# Nanobody designs against a lasso peptide biosynthesis PqqD family chaperone

The target is a lasso peptide biosynthesis PqqD family chaperone from Gammaproteobacteria, possibly a single domain of it.

Target sequence: MLNINKTIKRTEGIVEVVIDGELVMMSIENGAYYGLDTVASRVWELIEKPQTIKAICEQLLEEFDVTKEQCLEDIFTFLNSMDEQKVIDIVN

Starting nanobody, numbered sequentially along the chain: QVQLQESGGGLVQPGGSLRLSCAASGTIENIPALGWYRQAPGKERELVASITSREKTIYAESVEGRFTISRDNVKNTLYLQMNSLKPEDTAMYYCRDFWSGSWGQGTQVTVSS

Computed backbone of the complex, before any changes:
């Protein structure tokens, strides 16, 4: 179960490229490509180095006009789905 | 990019039920996360419920126990079953593909006596 103290890091072997100005995440292991919008891309950028969910949320709250509760709900949705697609590791 | 179209909104009395549908123009089976948002007049758009491709769900506290999100990968449709509706549920409801950021056009839900 995710909570704000968990650390998120990128899974090894995931490659990102920019195609037509959009970030595309490639998983060779999954044989899949994922196009990312601005918010999803920003989450991916923030975990270039391992980050706690708390730190990710704090940064997004500075950049977007949302409440903490809304931010966490969105972040948990992103991170749960990213974990399912094996593009992140949840540490600690 | 998958296109999303909501339907099923309408006028309902408090305590009533509605089922919203979000039809996708393509396959949803491999979409990592889908969800419903709503926006009431004068308020910001807020998450109502989300569902991952492996059907892990998140609900806003205000709707938990009353709303159920589901996905049908055969019909390529996302659903929101809304029960025990309250006036505060009145809003435009939007379907979203989380990773691509695609939104539907919205469907109006109005709950009034």

All structures and binding effects here are computed predictions, not measurements.

Design 1. This design carries W to D at position 99 and is predicted to bind far less well than its parent, the starting nanobody. In CDR3, W99 lies against target M25, Y34, L36, F78, S81, M82 and Q85, and hydrogen bonds to S81 and the D37 backbone. The variant has no reliable modelled placement, probably because a small, charged side chain cannot fill this largely hydrophobic pocket.

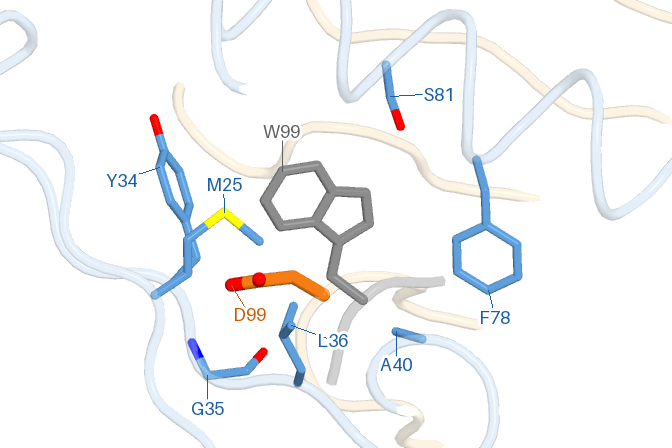
W to D at position 99, overlaid on the parent's pose near target M25, Y34, L36 and F78, with the old side chain gray, the new one orange and target residues blue. The close-ups each come from a single predicted structure, whose polar contacts are dashed; the text goes by what most predictions agree on, which may be fewer bonds.

Design 2. The edits are N to S at position 30 and W to F at position 99, and the result is a far looser predicted binder than the parent. N30, in CDR1, has no steady target contact to lose. Phenylalanine is smaller than tryptophan and cannot hydrogen bond to target S81, which may explain why no dependable pose emerges, but the edits are not separated.

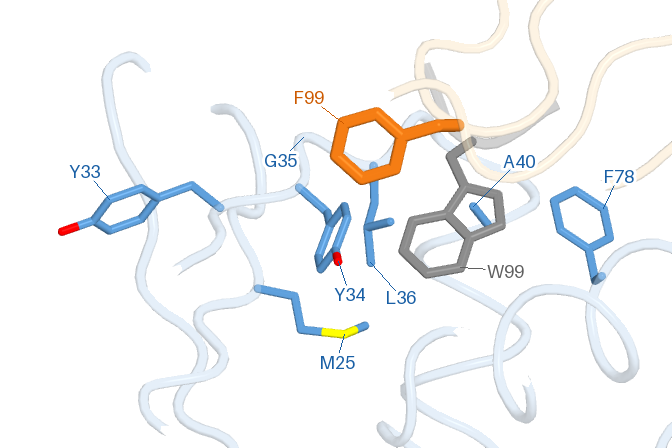
W to F at position 99, overlaid on the parent's pose near target M25, Y34, L36 and F78.

Design 3. With A to R at position 33, the binder is expected to hold the target far less firmly. This CDR1 alanine only grazes target T77 and S81. The variant does not dock convincingly, suggesting that there is too little room beside that helix for a long, charged side chain.

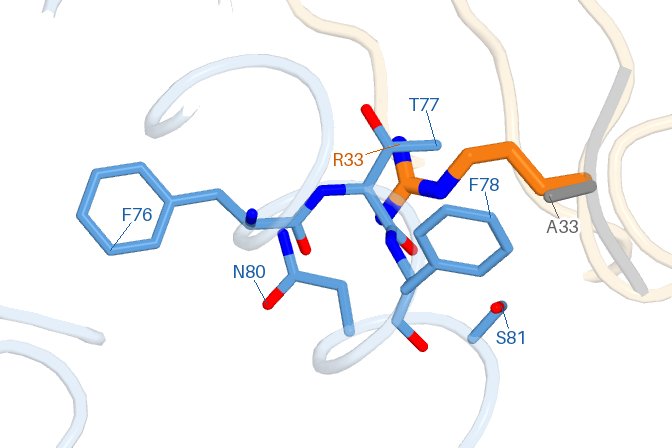
A to R at position 33, overlaid on the parent's pose near target T77, N80 and S81.

Design 4. This design combines R to G at position 54 with E to G at position 55, and falls far below the parent in predicted binding. In CDR2, R54 rests against target E84 and hydrogen bonds to it through the backbone, while E55 makes no lasting contact. The binding mode becomes uncertain, perhaps because adjacent glycines both remove that packing and loosen the loop.

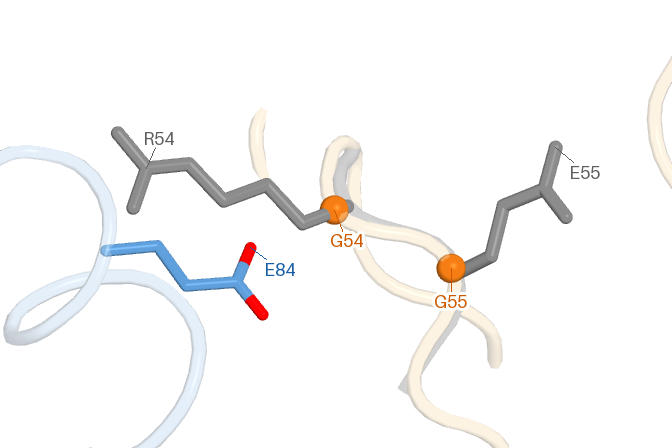
R to G at position 54 and E to G at position 55, overlaid on the parent's pose near target E84.

Design 5. The edit is S to L at position 50, giving a much looser predicted binder. S50, in CDR2, sits against target T77 and hydrogen bonds to it. Leucine has no hydroxyl and may crowd the threonine, either of which could account for the lack of a credible complex.

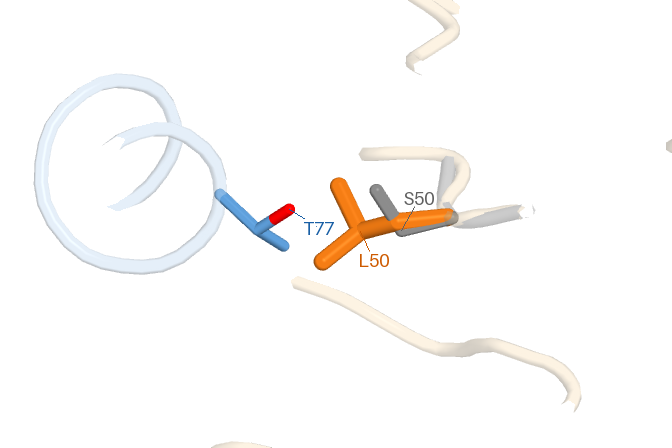
S to L at position 50, overlaid on the parent's pose near target T77.

Design 6. With E to Y at position 29 and S to L at position 100, the binder is predicted to hold the target more firmly. Position 29, in CDR1, has no steady contact before or after. In CDR3, S100 only brushes target G35 and D37, whereas L100 packs against G35, whose lack of a side chain presumably leaves room. Either edit could be responsible, and both carry forward in the new parent.

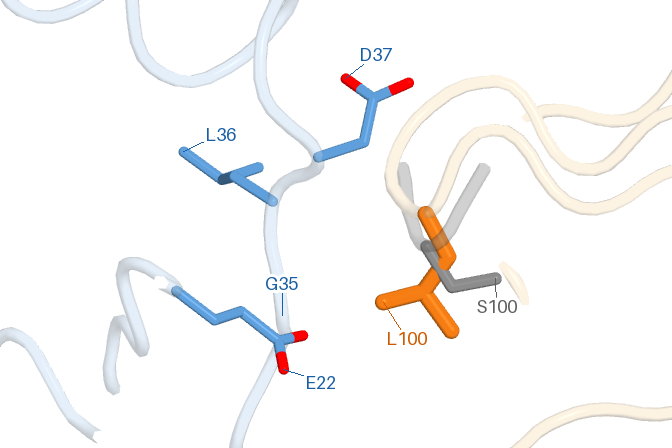
S to L at position 100, near target E22, G35, L36 and D37.

Design 7. This design carries S to I at position 53 and F to K at position 98, and its predicted binding is far weaker than the parent's. S53, in CDR2, hydrogen bonds to target Q85, and F98, in CDR3, lies against target D74 and T77. The edits remove a hydroxyl and an aromatic ring together, so the loss of a reliable pose cannot be assigned to either.

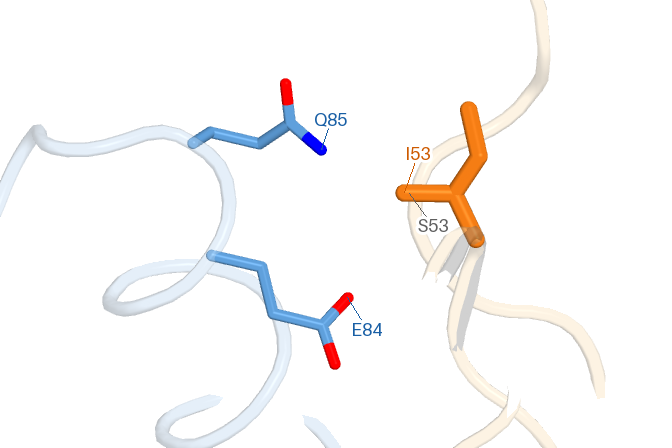
S to I at position 53, overlaid on the parent's pose near target E84 and Q85.

Design 8. The edit is P to A at position 32, and the result is a tighter predicted binder. The CDR1 proline packs against target Y34 and Q85, and alanine keeps only Q85. Binder Y29 now settles onto target V24, Y33 and Y34, while W99 loses its packing with S81 and Q85. Removing the proline may free CDR1 to lie along the target's strands. This design becomes the parent.

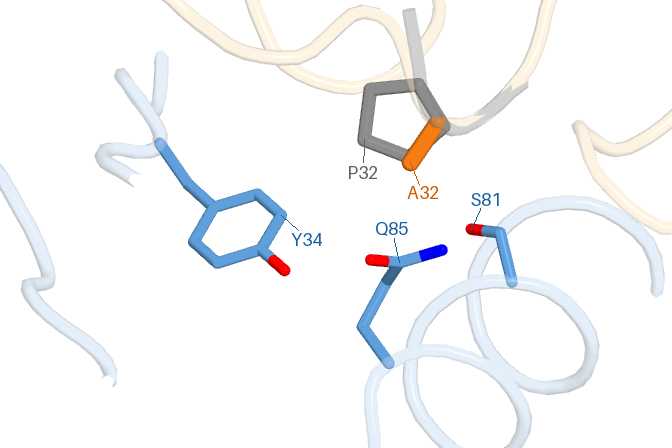
P to A at position 32, near target Y34, S81 and Q85.

Design 9. With Y to F at position 29 and R to F at position 54, the binder is expected to hold the target much less firmly. In the parent, Y29 covers target V24, Y33, Y34 and G35, and R54 meets target E84. The variant finds no trustworthy pose. A phenyl ring is plausibly a poorer neighbour for glutamate than arginine is, but the missing tyrosine hydroxyl could also matter.

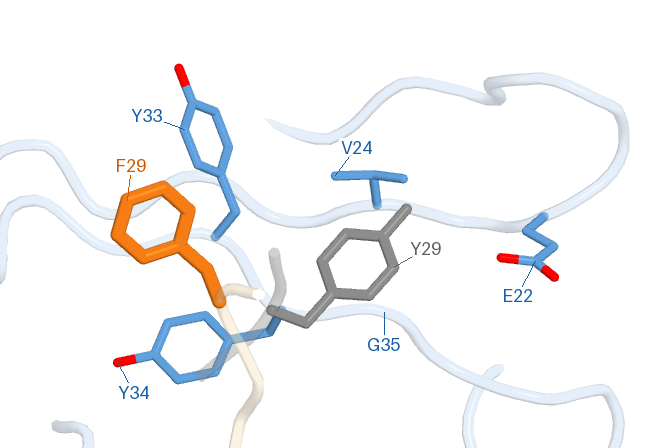
Y to F at position 29, overlaid on the parent's pose near target V24, Y33, Y34 and G35.

Design 10. This design carries N to Y at position 30 and outperforms the parent in predicted binding. In this parent, N30 packs against target Y34, hydrogen bonds to Q85 and pairs backbone to backbone with Y33. Tyrosine keeps the backbone bond and gives up the bond to Q85, while packing against target A32, Y34 and Q85. The broader ring seems to outweigh the lost polar contact, and this design becomes the parent.

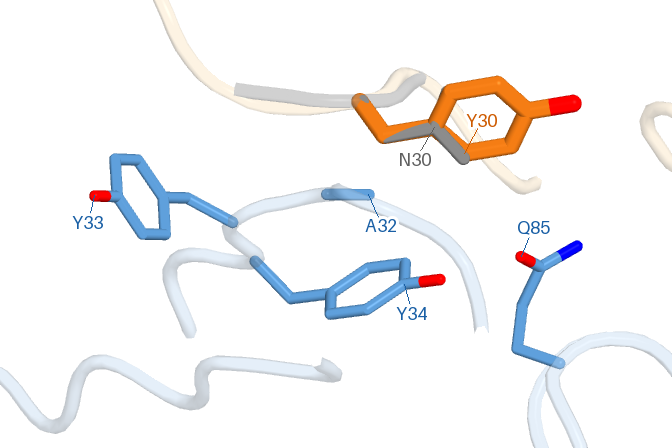
N to Y at position 30, near target A32, Y33, Y34 and Q85.

Design 11. The edit is L to M at position 100, giving a binder predicted to be about as tight as the parent. Both side chains rest on target G35, which suggests that hydrophobic groups of this size serve similarly there. The parent keeps leucine.

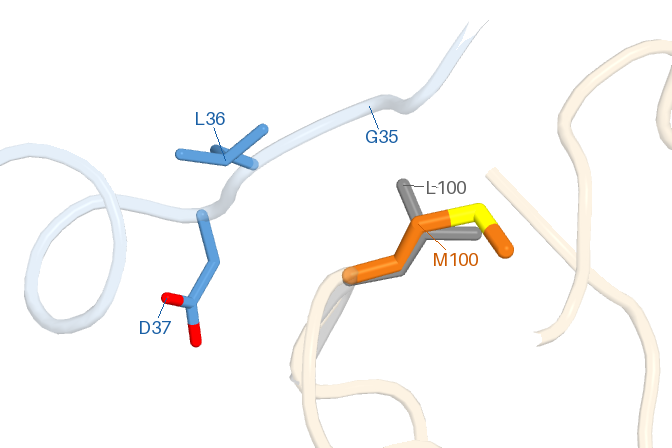
L to M at position 100, near target G35, L36 and D37.

Design 12. With F to P at position 98, the binder's predicted hold on the target is far weaker. F98 lies against target D74 and T77, and the proline variant has no dependable placement. Proline removes the aromatic surface and may also bend the CDR3 backbone that positions W99.

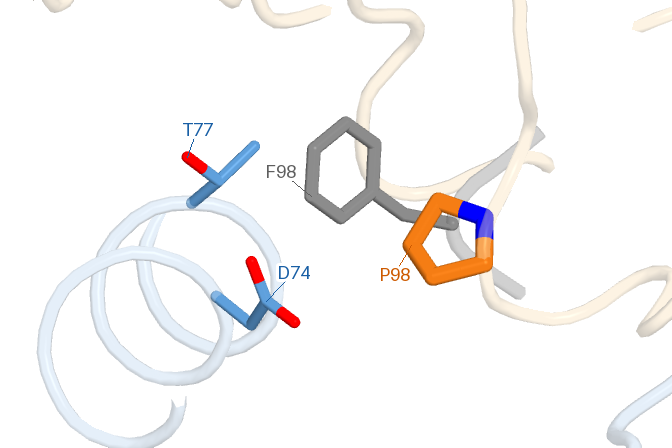
F to P at position 98, overlaid on the parent's pose near target D74 and T77.

Design 13. This design carries R to P at position 54 and underperforms the parent in predicted binding. Proline still touches target E84, but the backbone hydrogen bond is gone, consistent with proline having no amide hydrogen. Binder T52 loses its packing with target N80 and E84, and S53 loses its bond to Q85. K56 gains contact with E84, apparently too little to offset the disturbance to CDR2.

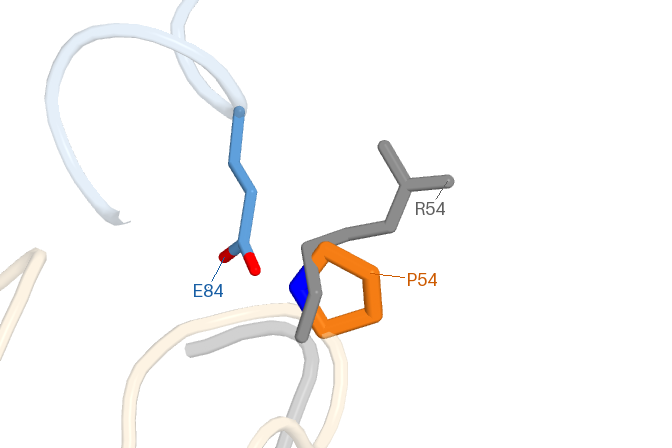
R to P at position 54, near target E84.

Design 14. The edit is I to Q at position 28, and the result is about as tight a predicted binder as the parent. This CDR1 isoleucine only skims target Y33, and glutamine makes no steady contact, so the position appears peripheral. The edit is not kept.

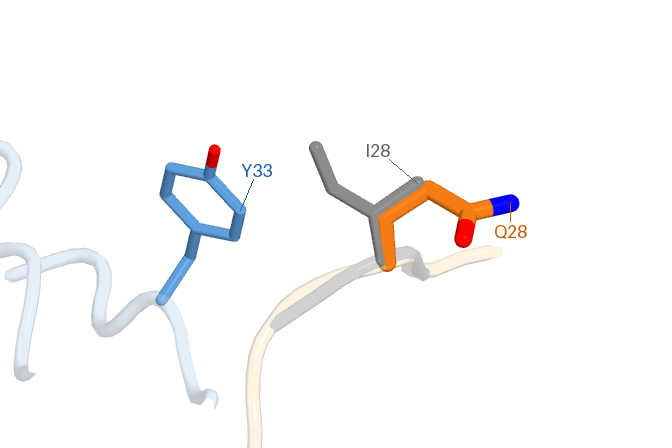
I to Q at position 28, near target Y33.

Design 15. With S to K at position 53 and W to I at position 99, the binder is expected to hold the target far less firmly. S53 hydrogen bonds to target Q85, while W99 fills the space among target Y34, L36, F78 and M82 and bonds to S81 and the D37 backbone. No convincing pose remains, and this design alone cannot show which edit is to blame.

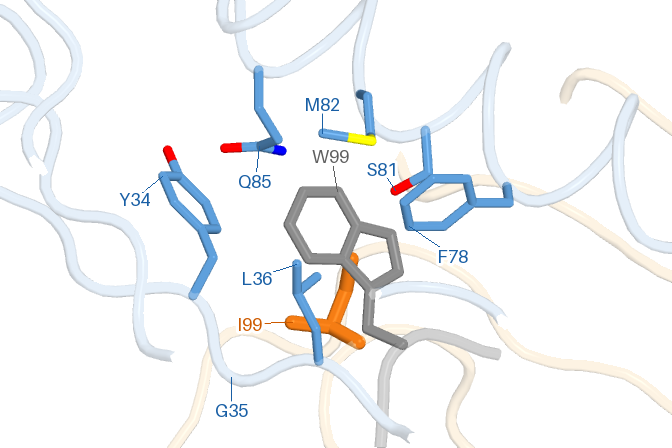
W to I at position 99, near target Y34, L36, F78, S81 and M82.

Design 16. This design carries I to T at position 58 and roughly matches the parent in predicted binding. I58, in CDR2, packs against target F76, whereas threonine only grazes T77, and binder T52 loses its packing with target N80. These contacts appear to contribute little. The parent keeps isoleucine.

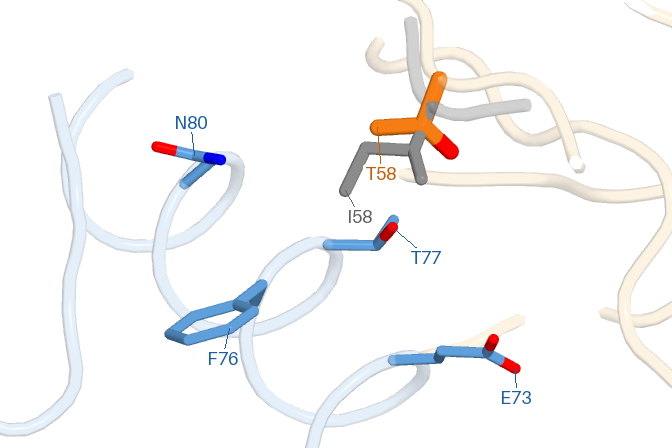
I to T at position 58, near target F76, T77 and N80.

Design 17. The edit is W to I at position 99 alone, giving a far looser predicted binder. It is enough to lose the reliable pose, so design 15 says little about lysine at position 53. Isoleucine is hydrophobic, but probably lacks the reach to span target Y34, L36, F78 and M82, and its side chain cannot bond to S81.

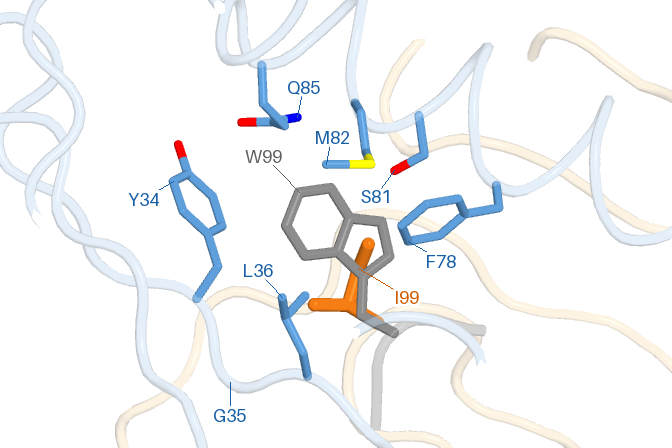
W to I at position 99, near target Y34, L36, F78, S81 and M82.

Design 18. With T to D at position 52, the binder is predicted to hold the target much less firmly. T52, in CDR2, nestles against target N80, S81 and E84 and hydrogen bonds to E84. Aspartate would put a negative charge beside that glutamate, a likely reason that the variant has no credible pose.

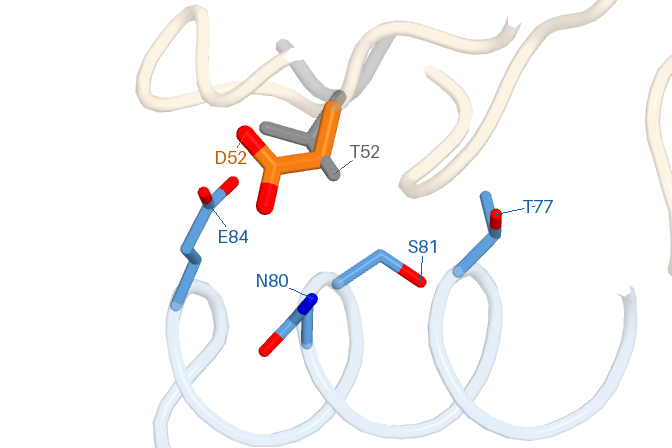
T to D at position 52, overlaid on the parent's pose near target N80, S81 and E84.

The best design overall is design 10, which carries E to Y at position 29, N to Y at position 30, P to A at position 32 and S to L at position 100. Its modelled interface is confident, and it is predicted to bind far better than the starting nanobody.

Final sequence: QVQLQESGGGLVQPGGSLRLSCAASGTIYYIAALGWYRQAPGKERELVASITSREKTIYAESVEGRFTISRDNVKNTLYLQMNSLKPEDTAMYYCRDFWLGSWGQGTQVTVSS

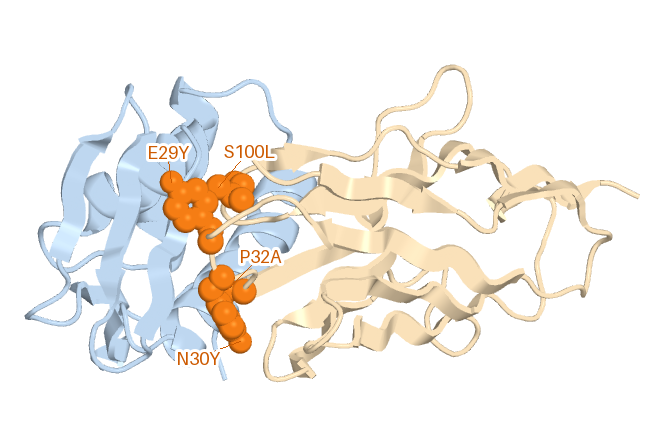
The whole final complex, with the target pale blue, the binder pale orange and side chains that differ from the start as orange spheres.

The predictions favor a binder that fills the target's Y34, L36, F78 and M82 pocket with tryptophan at position 99, flanked by F98 against target D74 and T77 and by leucine or methionine at position 100 over target G35. In CDR1 they favor tyrosines at positions 29 and 30 along the target's strands, with alanine in place of proline at position 32. Along the target's helix they favor keeping the small hydroxyl residues S50, T52 and S53, which bond to target T77, E84 and Q85 respectively, and R54 with its backbone bond to E84. Y29 and S53 are only ever edited alongside other positions, so their individual roles are less certain. Binder Y37 and R96 also bond to target D74, but neither is varied.

Positions 28 and 58 each tolerate the polar replacement tried. The predictions argue against smaller side chains at position 99, bulky ones at positions 33 and 50, proline at positions 54 and 98, and a negative charge at position 52 beside target E84.